Antibody variants against the antitoxin HigA

A protein surface that mixes greasy and charged side chains poses a double problem: a binder has to cover the hydrophobic groups without leaving the neighbouring charges stripped of water and unpaired. This site on HigA, an HTH-type transcriptional regulator and antitoxin from the Bacteroidota/Chlorobiota group, was such a surface, with leucine, methionine and tyrosine set among glutamates. The binder was an antibody Fv. All structures and changes in binding were computed, and none was measured experimentally.

Target sequence: MLKPIKTDEQYEGYLERIYGLMQKNLKTDSKESDELEILSILVKTYEQEYYPVEKPNPIEAIRFRLDQMGVGEVYLGKIIGGSRKSEILAGKRKLNLSQIRKISNELHISADVLVQEY

Starting Fv: VH: QVQLQQSGPRLVRPSQTLSLTCAISGDSVSSKAYSWSWIRQSPSRGLEWLGRTLYLSSLHNDYAVSVKSRITVNPDTSRNQFTLQLNSVTPEDTALYYCARAPNFFYYWANGDYYWGQGTLVTVSS VL: QSALTQPASVSGSPGQSITISCTGTSSDIGLSDYVSWYQQHPDKAPKVLLYEVSKRPSGVSSRFSGSKSGNTASLTISGLQAEDQADYHCSSLAAGNTYVFGGGTKLTVL

Modelled complex:
Amino acid sequence: MLKPIKTDEQYEGYLERIYGLMQKNLKTDSKESDELEILSILVKTYEQEYYPVEKPNPIEAIRFRLDQMGVGEVYLGKIIGGSRKSEILAGKRKLNLSQIRKISNELHISADVLVQEY
Amino acid sequence: QVQLQQSGPRLVRPSQTLSLTCAISGDSVSSKAYSWSWIRQSPSRGLEWLGRTLYLSSLHNDYAVSVKSRITVNPDTSRNQFTLQLNSVTPEDTALYYCARAPNFFYYWANGDYYWGQGTLVTVSS
Amino acid sequence: QSALTQPASVSGSPGQSITISCTGTSSDIGLSDYVSWYQQHPDKAPKVLLYEVSKRPSGVSSRFSGSKSGNTASLTISGLQAEDQADYHCSSLAAGNTYVFGGGTKLTVL
Repeated sequence: MLKPIKTDEQYEGYLERIYGLMQKNLKTDSKESDELEILSILVKTYEQEYYPVEKPNPIEAIRFRLDQMGVGEVYLGKIIGGSRKSEILAGKRKLNLSQIRKISNELHISADVLVQEY
Repeated sequence: QVQLQQSGPRLVRPSQTLSLTCAISGDSVSSKAYSWSWIRQSPSRGLEWLGRTLYLSSLHNDYAVSVKSRITVNPDTSRNQFTLQLNSVTPEDTALYYCARAPNFFYYWANGDYYWGQGTLVTVSS
Repeated sequence: QSALTQPASVSGSPGQSITISCTGTSSDIGLSDYVSWYQQHPDKAPKVLLYEVSKRPSGVSSRFSGSKSGNTASLTISGLQAEDQADYHCSSLAAGNTYVFGGGTKLTVL
């Protein structure tokens, strides 16, 4: 019998049940396929309440975009200056508004990502 | 920031065991948020997922059917790494081998947080 | 043979939109909520573009979008740029708690 998840112990037990169901080759619209769907909804609901999604920090977004473009950290230095580049990538200095505008324009990263707290 | 550093031999003779290690920094191999995979790439077969290790309430391993009889993936919490052992290799096992961290999909908050190691080209020949 | 089928190549001109398909069986992809797409430039490891069919990691351009209908997942790249020239791979968490990959698609930007 499926119940709402109220404890971490129930949550972990439901995760093990999902894992077990996913070991099988379930048929569409079977009882076990329906159980897997319901369990998935229940665990996602619990996670959203008790393990809220943390947004990646702006530095991770910058590193990802530089790698996608096929360029190195030197390119970021061209945008914001070489000495500040190292401190910003290490997380020791925060981005200012001028830097956010330049990085958003040059790397095509939404300013909403770049203003996130980190 | 998570980093995955691969090590192991680049040349292995047929019938021997291919062993690779993936050292983790910036995270723990026992984290319930992630699974730890080995993936290989060759021109003839493209990307091929080999297997993974993950923690839920207990430790689980999943292996691709094509290699299930020959593969072992082991976490090592004391060294914060995980290993690939592939027994009885043939020249068809020649490939670029990657280790990767992937979300344990049951932990929604881990989202699309994937990270791949640098790759290790392993040649199997006499 | 890859469990998931992708076209071997696609091409487009800058500014255009292109779509790459990824098709398999119901057990390999149709029933899976965990379809991912990866971009791979030459001599680099793949990087995730999309996960859970249509979700983008932070830092991935909104020009990349994804969908799935039945046994086919699709990656759409709008506003094509020269830097999009790469190999693209799909993957799915298939029945049996195993991952399967597509054969890959080489995108050429003309």

Numbering ran sequentially along each chain. Antibody residues are marked VH or VL, and unmarked residues belong to HigA. Each design was made from and compared with the template, meaning the best design so far, initially the starting Fv.

Design 1 combined VH F106I and VH Y107L in CDR-H3. The phenylalanine had rested on L15, I18, Y19 and M22, while the tyrosine had touched Y11 and L15 and hydrogen-bonded to E12 and E47. In silico, affinity was on par with the template, which was kept. The isoleucine reached I18 and Y19, and the leucine L15 and E47, suggesting that aliphatic side chains could stand in for these rings.

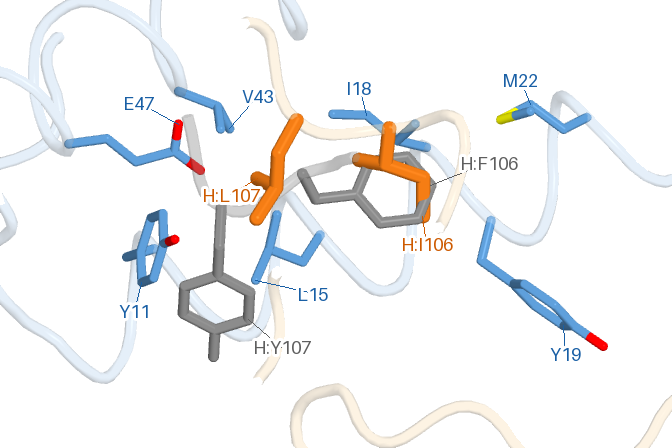
VH F106I and VH Y107L near Y11, L15, I18, Y19 and E47, with old side chains gray, new ones orange and target residues blue. Here and below, any dashes link polar atoms that lie close in one sampled model; a bond that most other predictions lack is treated as absent in the text.

Design 2 paired VH K32D with VL N97L. The lysine had formed a salt bridge with E12, and the asparagine had bonded to the Y19 backbone while touching M22 and Q23. With these mutations, predicted binding came out weaker, and both were dropped. No reliable pose emerged. An aspartate facing E12 may have been repelled, though the lost asparagine could also have mattered.

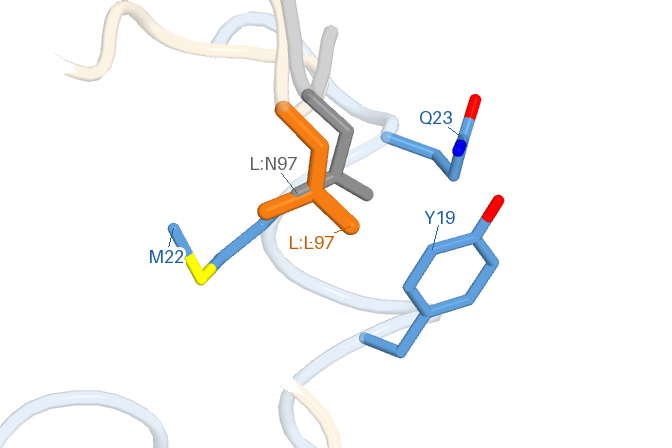
VL N97L laid onto the template's pose, beside Y19, M22 and Q23.

Design 3 carried VH S57Y and VH F106N, replacing a serine hydrogen-bonded to E16 and the ring on the patch around I18. Modelled engagement with HigA likely faded, so the template stood. The antibody could not be placed with confidence. A polar amide may have suited the hydrophobic patch poorly, or the tyrosine may have crowded E16.

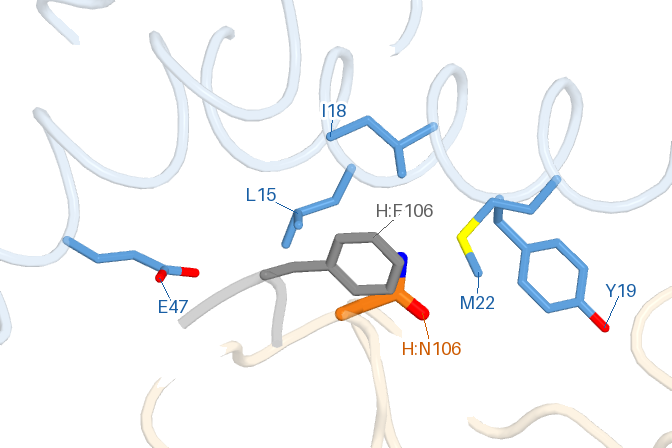
VH F106N with L15, I18, Y19 and M22.

Design 4 introduced VH Y107W and VL S27L. The tyrosine had lain against Y11 and L15, whereas the serine had only grazed N25. The variant looked like neither a better nor a worse binder in the prediction and was set aside. Tryptophan met Y11, E47 and Y51, and leucine settled on N25. Those gains may have been offset as VH Y108 let go of E47 and V53.

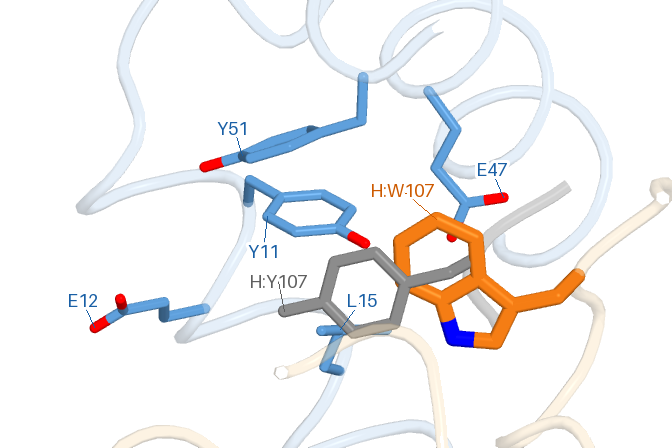
VH Y107W among Y11, E12, L15, E47 and Y51.

Design 5 made one mutation, VL G96N, at a CDR-L3 glycine bonded backbone to backbone with M22. Its computed binding paralleled that of the template, which stayed. The asparagine found no lasting partner, so the backbone bond appeared dispensable.

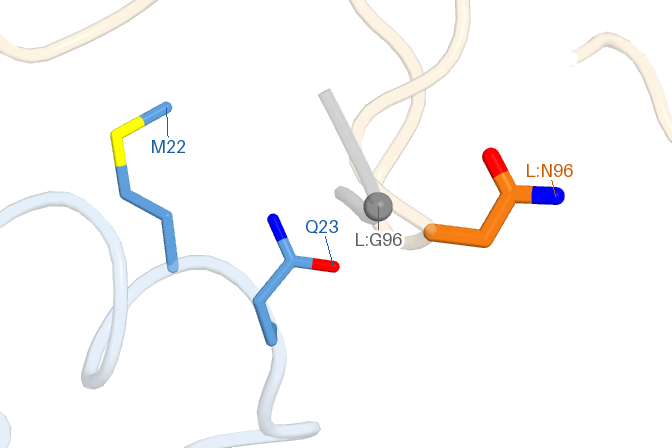
VL G96N beside M22 and Q23.

Design 6 brought VH S57N and VH H60R into CDR-H2. Both old residues had hydrogen-bonded to E16, and the histidine had also touched Y19. Following these mutations, the modelled complex showed unchanged binding, and neither was retained. Asparagine still bonded to E16, while arginine formed a salt bridge with it and leaned on Y19. VH S58 lost its backbone bond to E16, so one polar arrangement seemed to have replaced an equivalent one.

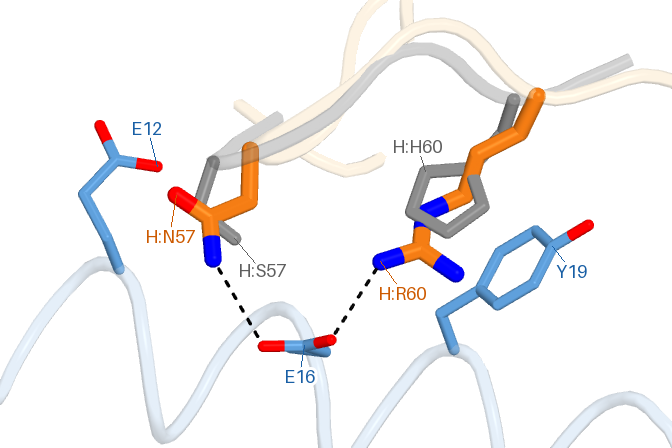
VH S57N and VH H60R with E12, E16 and Y19.

Design 7 joined VL G96N to VL N97Y, at residues that had bonded to the backbones of M22 and Y19, respectively. In silico, affinity was level with the template, which remained in place. The new asparagine made no stable contact, and the tyrosine lay on M22. A new hydrogen bond from VH W109 to Y11 may have helped compensate.

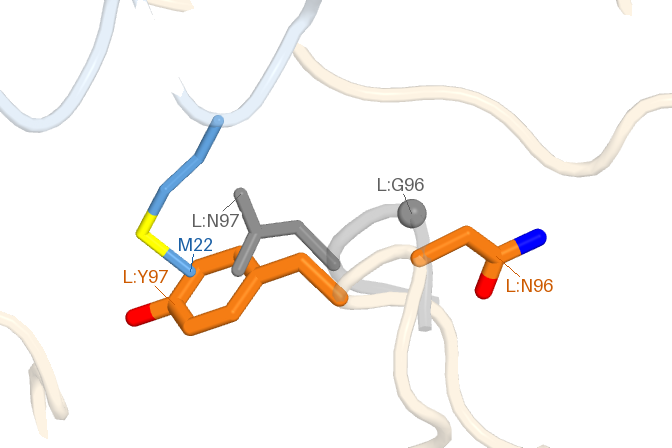
VL G96N and VL N97Y near M22, with the old binder laid onto the new pose.

Design 8 tested VH L56E and VH S57T. The leucine had covered L15, E16 and Y19, next to the serine's bonds to E16. With this pair, binding was predicted to be weaker, and the template was kept. There was no trustworthy pose to inspect. A carboxylate beside E16 was a plausible cause, but the threonine's part could not be separated.

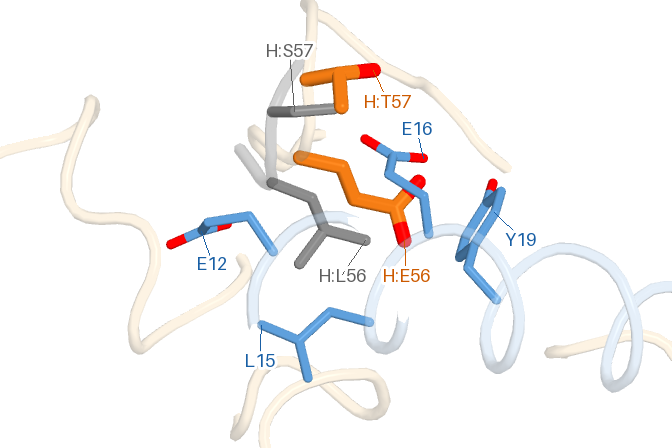
VH L56E and VH S57T laid onto the template's pose, near E12, L15, E16 and Y19.

Design 9 combined VH L56V with VH Y107D, changing the same leucine and the tyrosine that had bonded to E12. Predicted engagement likely remained steady, and neither mutation went forward. Valine held on to L15 and E16, while aspartate had no persistent contact. VH F105 now met I18 and Y19, perhaps making up for the missing ring.

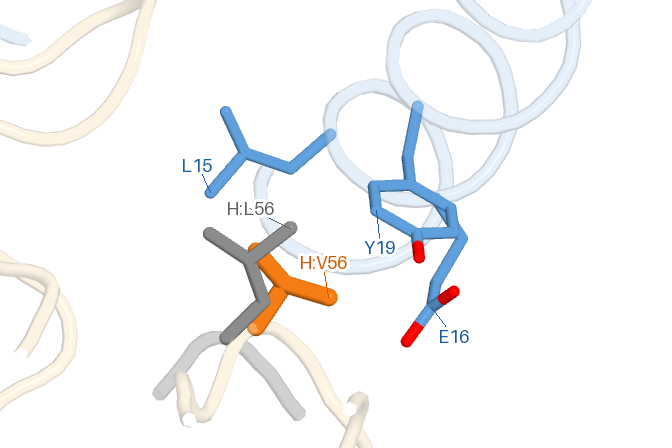
VH L56V beside L15, E16 and Y19.

Design 10 carried VH F106L and VH W109L. The phenylalanine had spanned the patch from L15 to M22, and the tryptophan had rested on Y51 and V53. As modelled, the variant looked no better or worse than the template, which stood. VH L106 touched L15 and I18, and VH L109 touched E47 and V53. Smaller hydrophobic side chains again seemed adequate in CDR-H3.

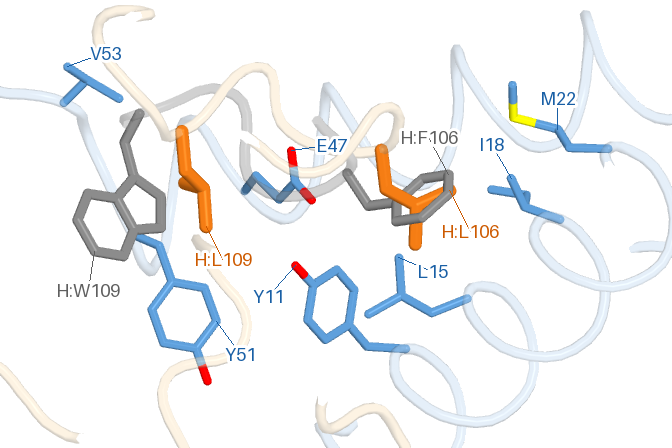
VH F106L and VH W109L with L15, I18, M22, E47, Y51 and V53.

Design 11 paired VH R52K with VL S58F. The arginine had only brushed Y19, and the CDR-L2 serine had sat against P56. In predicted binding the variant outperformed the template and took its place. The lysine made no steady contact, but the phenylalanine extended from P56 to A61 and V113. Covering this nonpolar surface was the likelier source of the gain, although the mutations were not tested apart and CDR-H3 contacts also shifted.

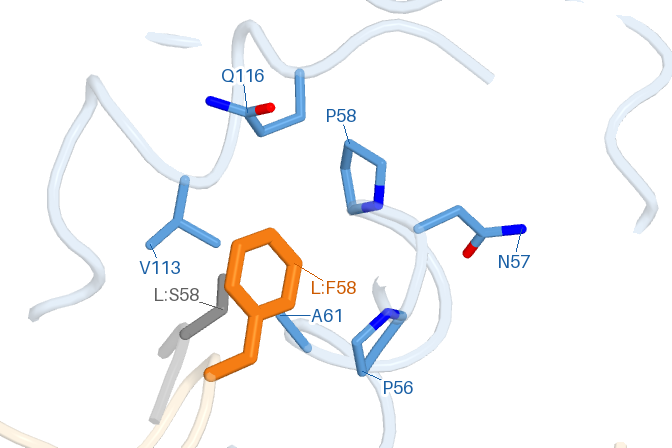
VL S58F among P56, N57, P58, A61 and V113.

Design 12 added VH Y108P, at a tyrosine that touched K44 in the new template. Following this mutation, the complex showed improved computed binding and became the template. Proline rested on E47, VH F106 regained Y19 and M22, and VH Y107 regained Y11, though VH L56 left L15. Proline restricts the backbone and may have held CDR-H3 in a shape that fitted the helix.

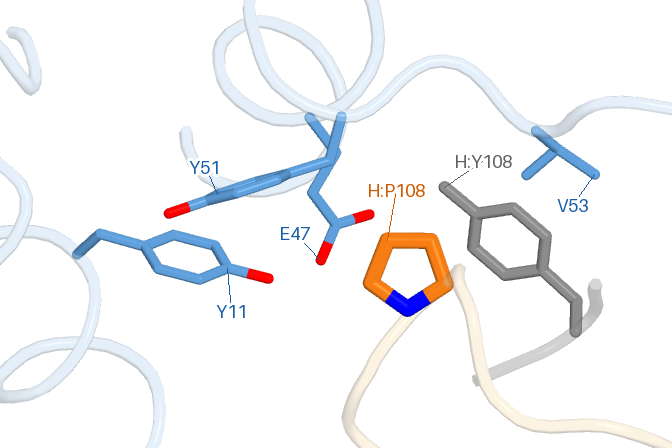
VH Y108P near Y11, E47, Y51 and V53, with the old binder laid onto the new pose.

Design 13 introduced VH Y107A and VL F58M. The tyrosine had contacted Y11, E12 and L15, and the phenylalanine P56, A61 and F64. In silico, affinity declined sharply, and both were discarded. Alanine scarcely reached E47, and VH F106 lost Y19 and M22. Methionine still touched P56, N57, A61 and V113, so the cost may have come from looser CDR-H3 packing, from trading a flat ring for a flexible chain, or both.

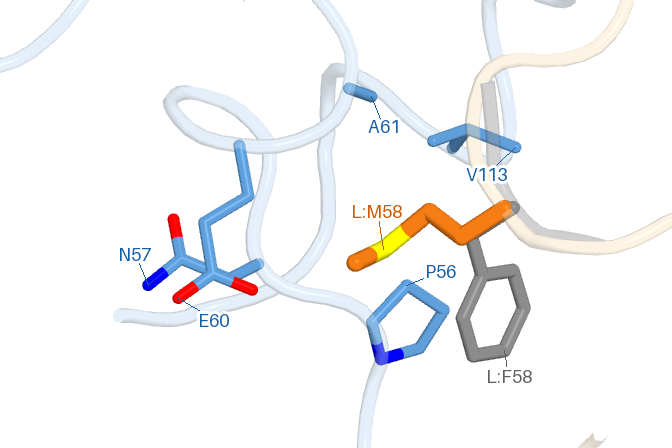
VL F58M near P56, N57, A61 and V113, with the old binder laid onto the new pose.

Design 14 changed the same rings, one by Y11 and the other by P56, through VH Y107H and VL F58S. With these, predicted binding came out far weaker, leaving the template unchanged. Histidine bonded to E47 instead of E12, and serine touched only P56. Since earlier designs had tolerated replacing VH Y107, loss of VL F58 was the stronger suspect here and in design 13, though the tyrosine may have mattered more beside VH P108.

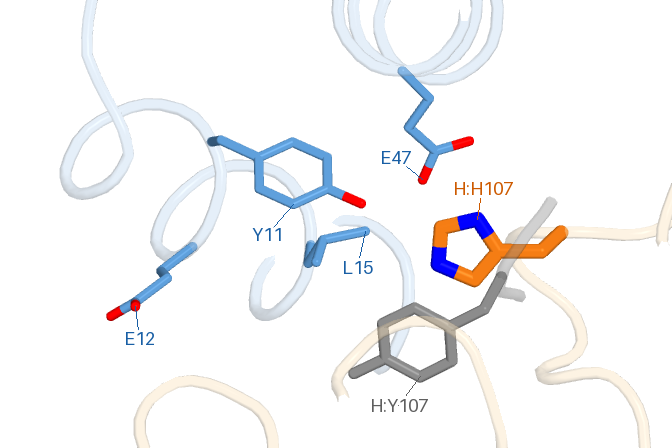
VH Y107H with Y11, E12, L15 and E47.

Design 15 combined VH K52R, a return to the starting residue, with VL L31Y. Neither old side chain had been in steady contact with HigA. The variant's modelled binding surpassed the template's, and both mutations were carried forward. Arginine still had no lasting partner, and tyrosine merely grazed M22. Elsewhere, VL K47 gained a salt bridge to D67, VL V60 met F64 and VL N97 met Y19. Contacts at the mutated positions did not explain the gain.

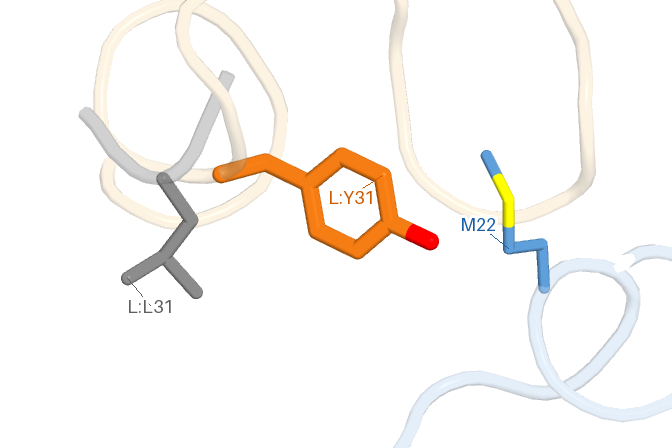
VL L31Y near M22, with the old binder laid onto the new pose.

Design 16 tested VH N61T and VL L93I, at residues that had lightly touched Y19 and M22, respectively. Following these mutations, the complex showed impaired binding in the prediction, and the template stayed. Both glancing contacts persisted, but VH D62 no longer lay against Y19, and the VL K47 bridge to D67 and VL V60 contact with F64 vanished. The beta-branched replacements may have altered the fit indirectly.

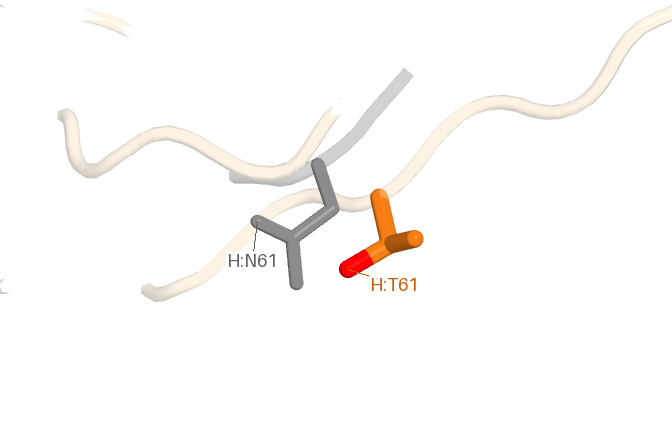
VH N61T, with no target residue close enough to be drawn.

Design 17 carried VH L56Q and VH P108R. The leucine had lain on E16 and Y19, and the proline on E47. Predicted engagement likely fell steeply, and neither was adopted. No dependable pose was obtained. Losing the proline's constraint, a hydrophobic contact with Y19, or both could have been responsible.

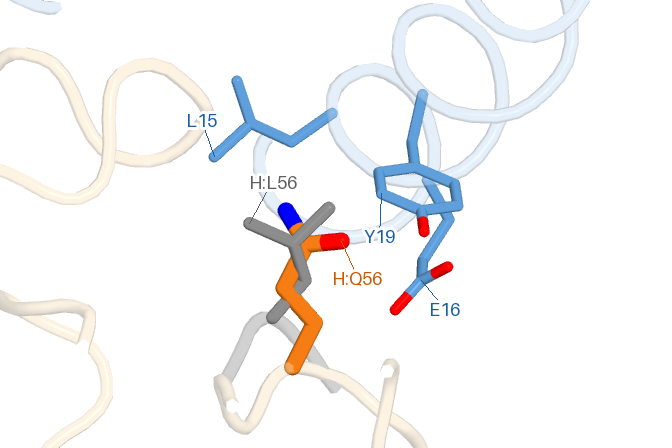
VH L56Q beside L15, E16 and Y19.

The best overall was design 15, which differed from the start by VH Y108P, VL L31Y and VL S58F. It was predicted to bind far better than the starting Fv, with moderate confidence in its modelled interface.

Final Fv: VH: QVQLQQSGPRLVRPSQTLSLTCAISGDSVSSKAYSWSWIRQSPSRGLEWLGRTLYLSSLHNDYAVSVKSRITVNPDTSRNQFTLQLNSVTPEDTALYYCARAPNFFYPWANGDYYWGQGTLVTVSS VL: QSALTQPASVSGSPGQSITISCTGTSSDIGYSDYVSWYQQHPDKAPKVLLYEVSKRPFGVSSRFSGSKSGNTASLTISGLQAEDQADYHCSSLAAGNTYVFGGGTKLTVL

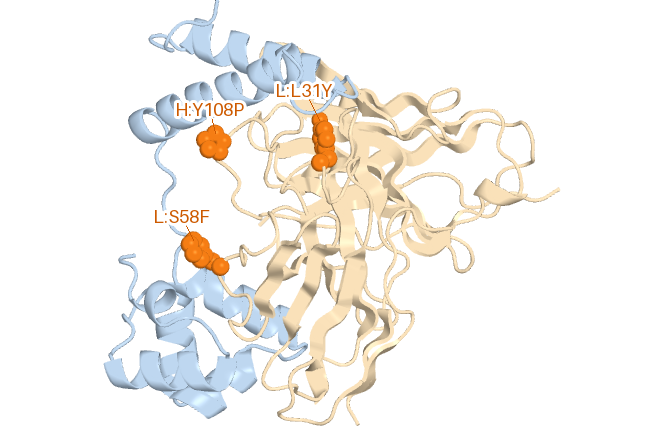
The whole final complex, with HigA pale blue, the antibody pale orange and side chains that differ from the start as orange spheres.

Taken together, the predictions favored a binder that covered both the hydrophobic face around I18, Y19 and M22 and the nonpolar surface around P56 and V113. They preferred phenylalanine at VL 58 and proline at VH 108, only the latter shown by a single mutation, along with VL Y31 and VH R52 as a pair. Hydrophobic residues suited VH 56 and VH 106, where smaller ones were tolerated. Around them, the best model paired HigA's polar groups: VH K32 with E12, VH S57, VH S58 and VH H60 with E16, VH D62 with Y19 and Q23, VL K47 with D67, and VL E83 with R65. VH 107, VH 109, VL 96 and VL 97 accepted substitutions in the starting Fv without benefit. On the evidence of paired mutations, the predictions disfavored acidic residues at VH 32 or VH 56 facing the glutamates, polar residues at VH 56 or VH 106, the beta-branched pair at VH 61 and VL 93, and giving up VH P108 or the rings of VL F58 and VH Y107 together.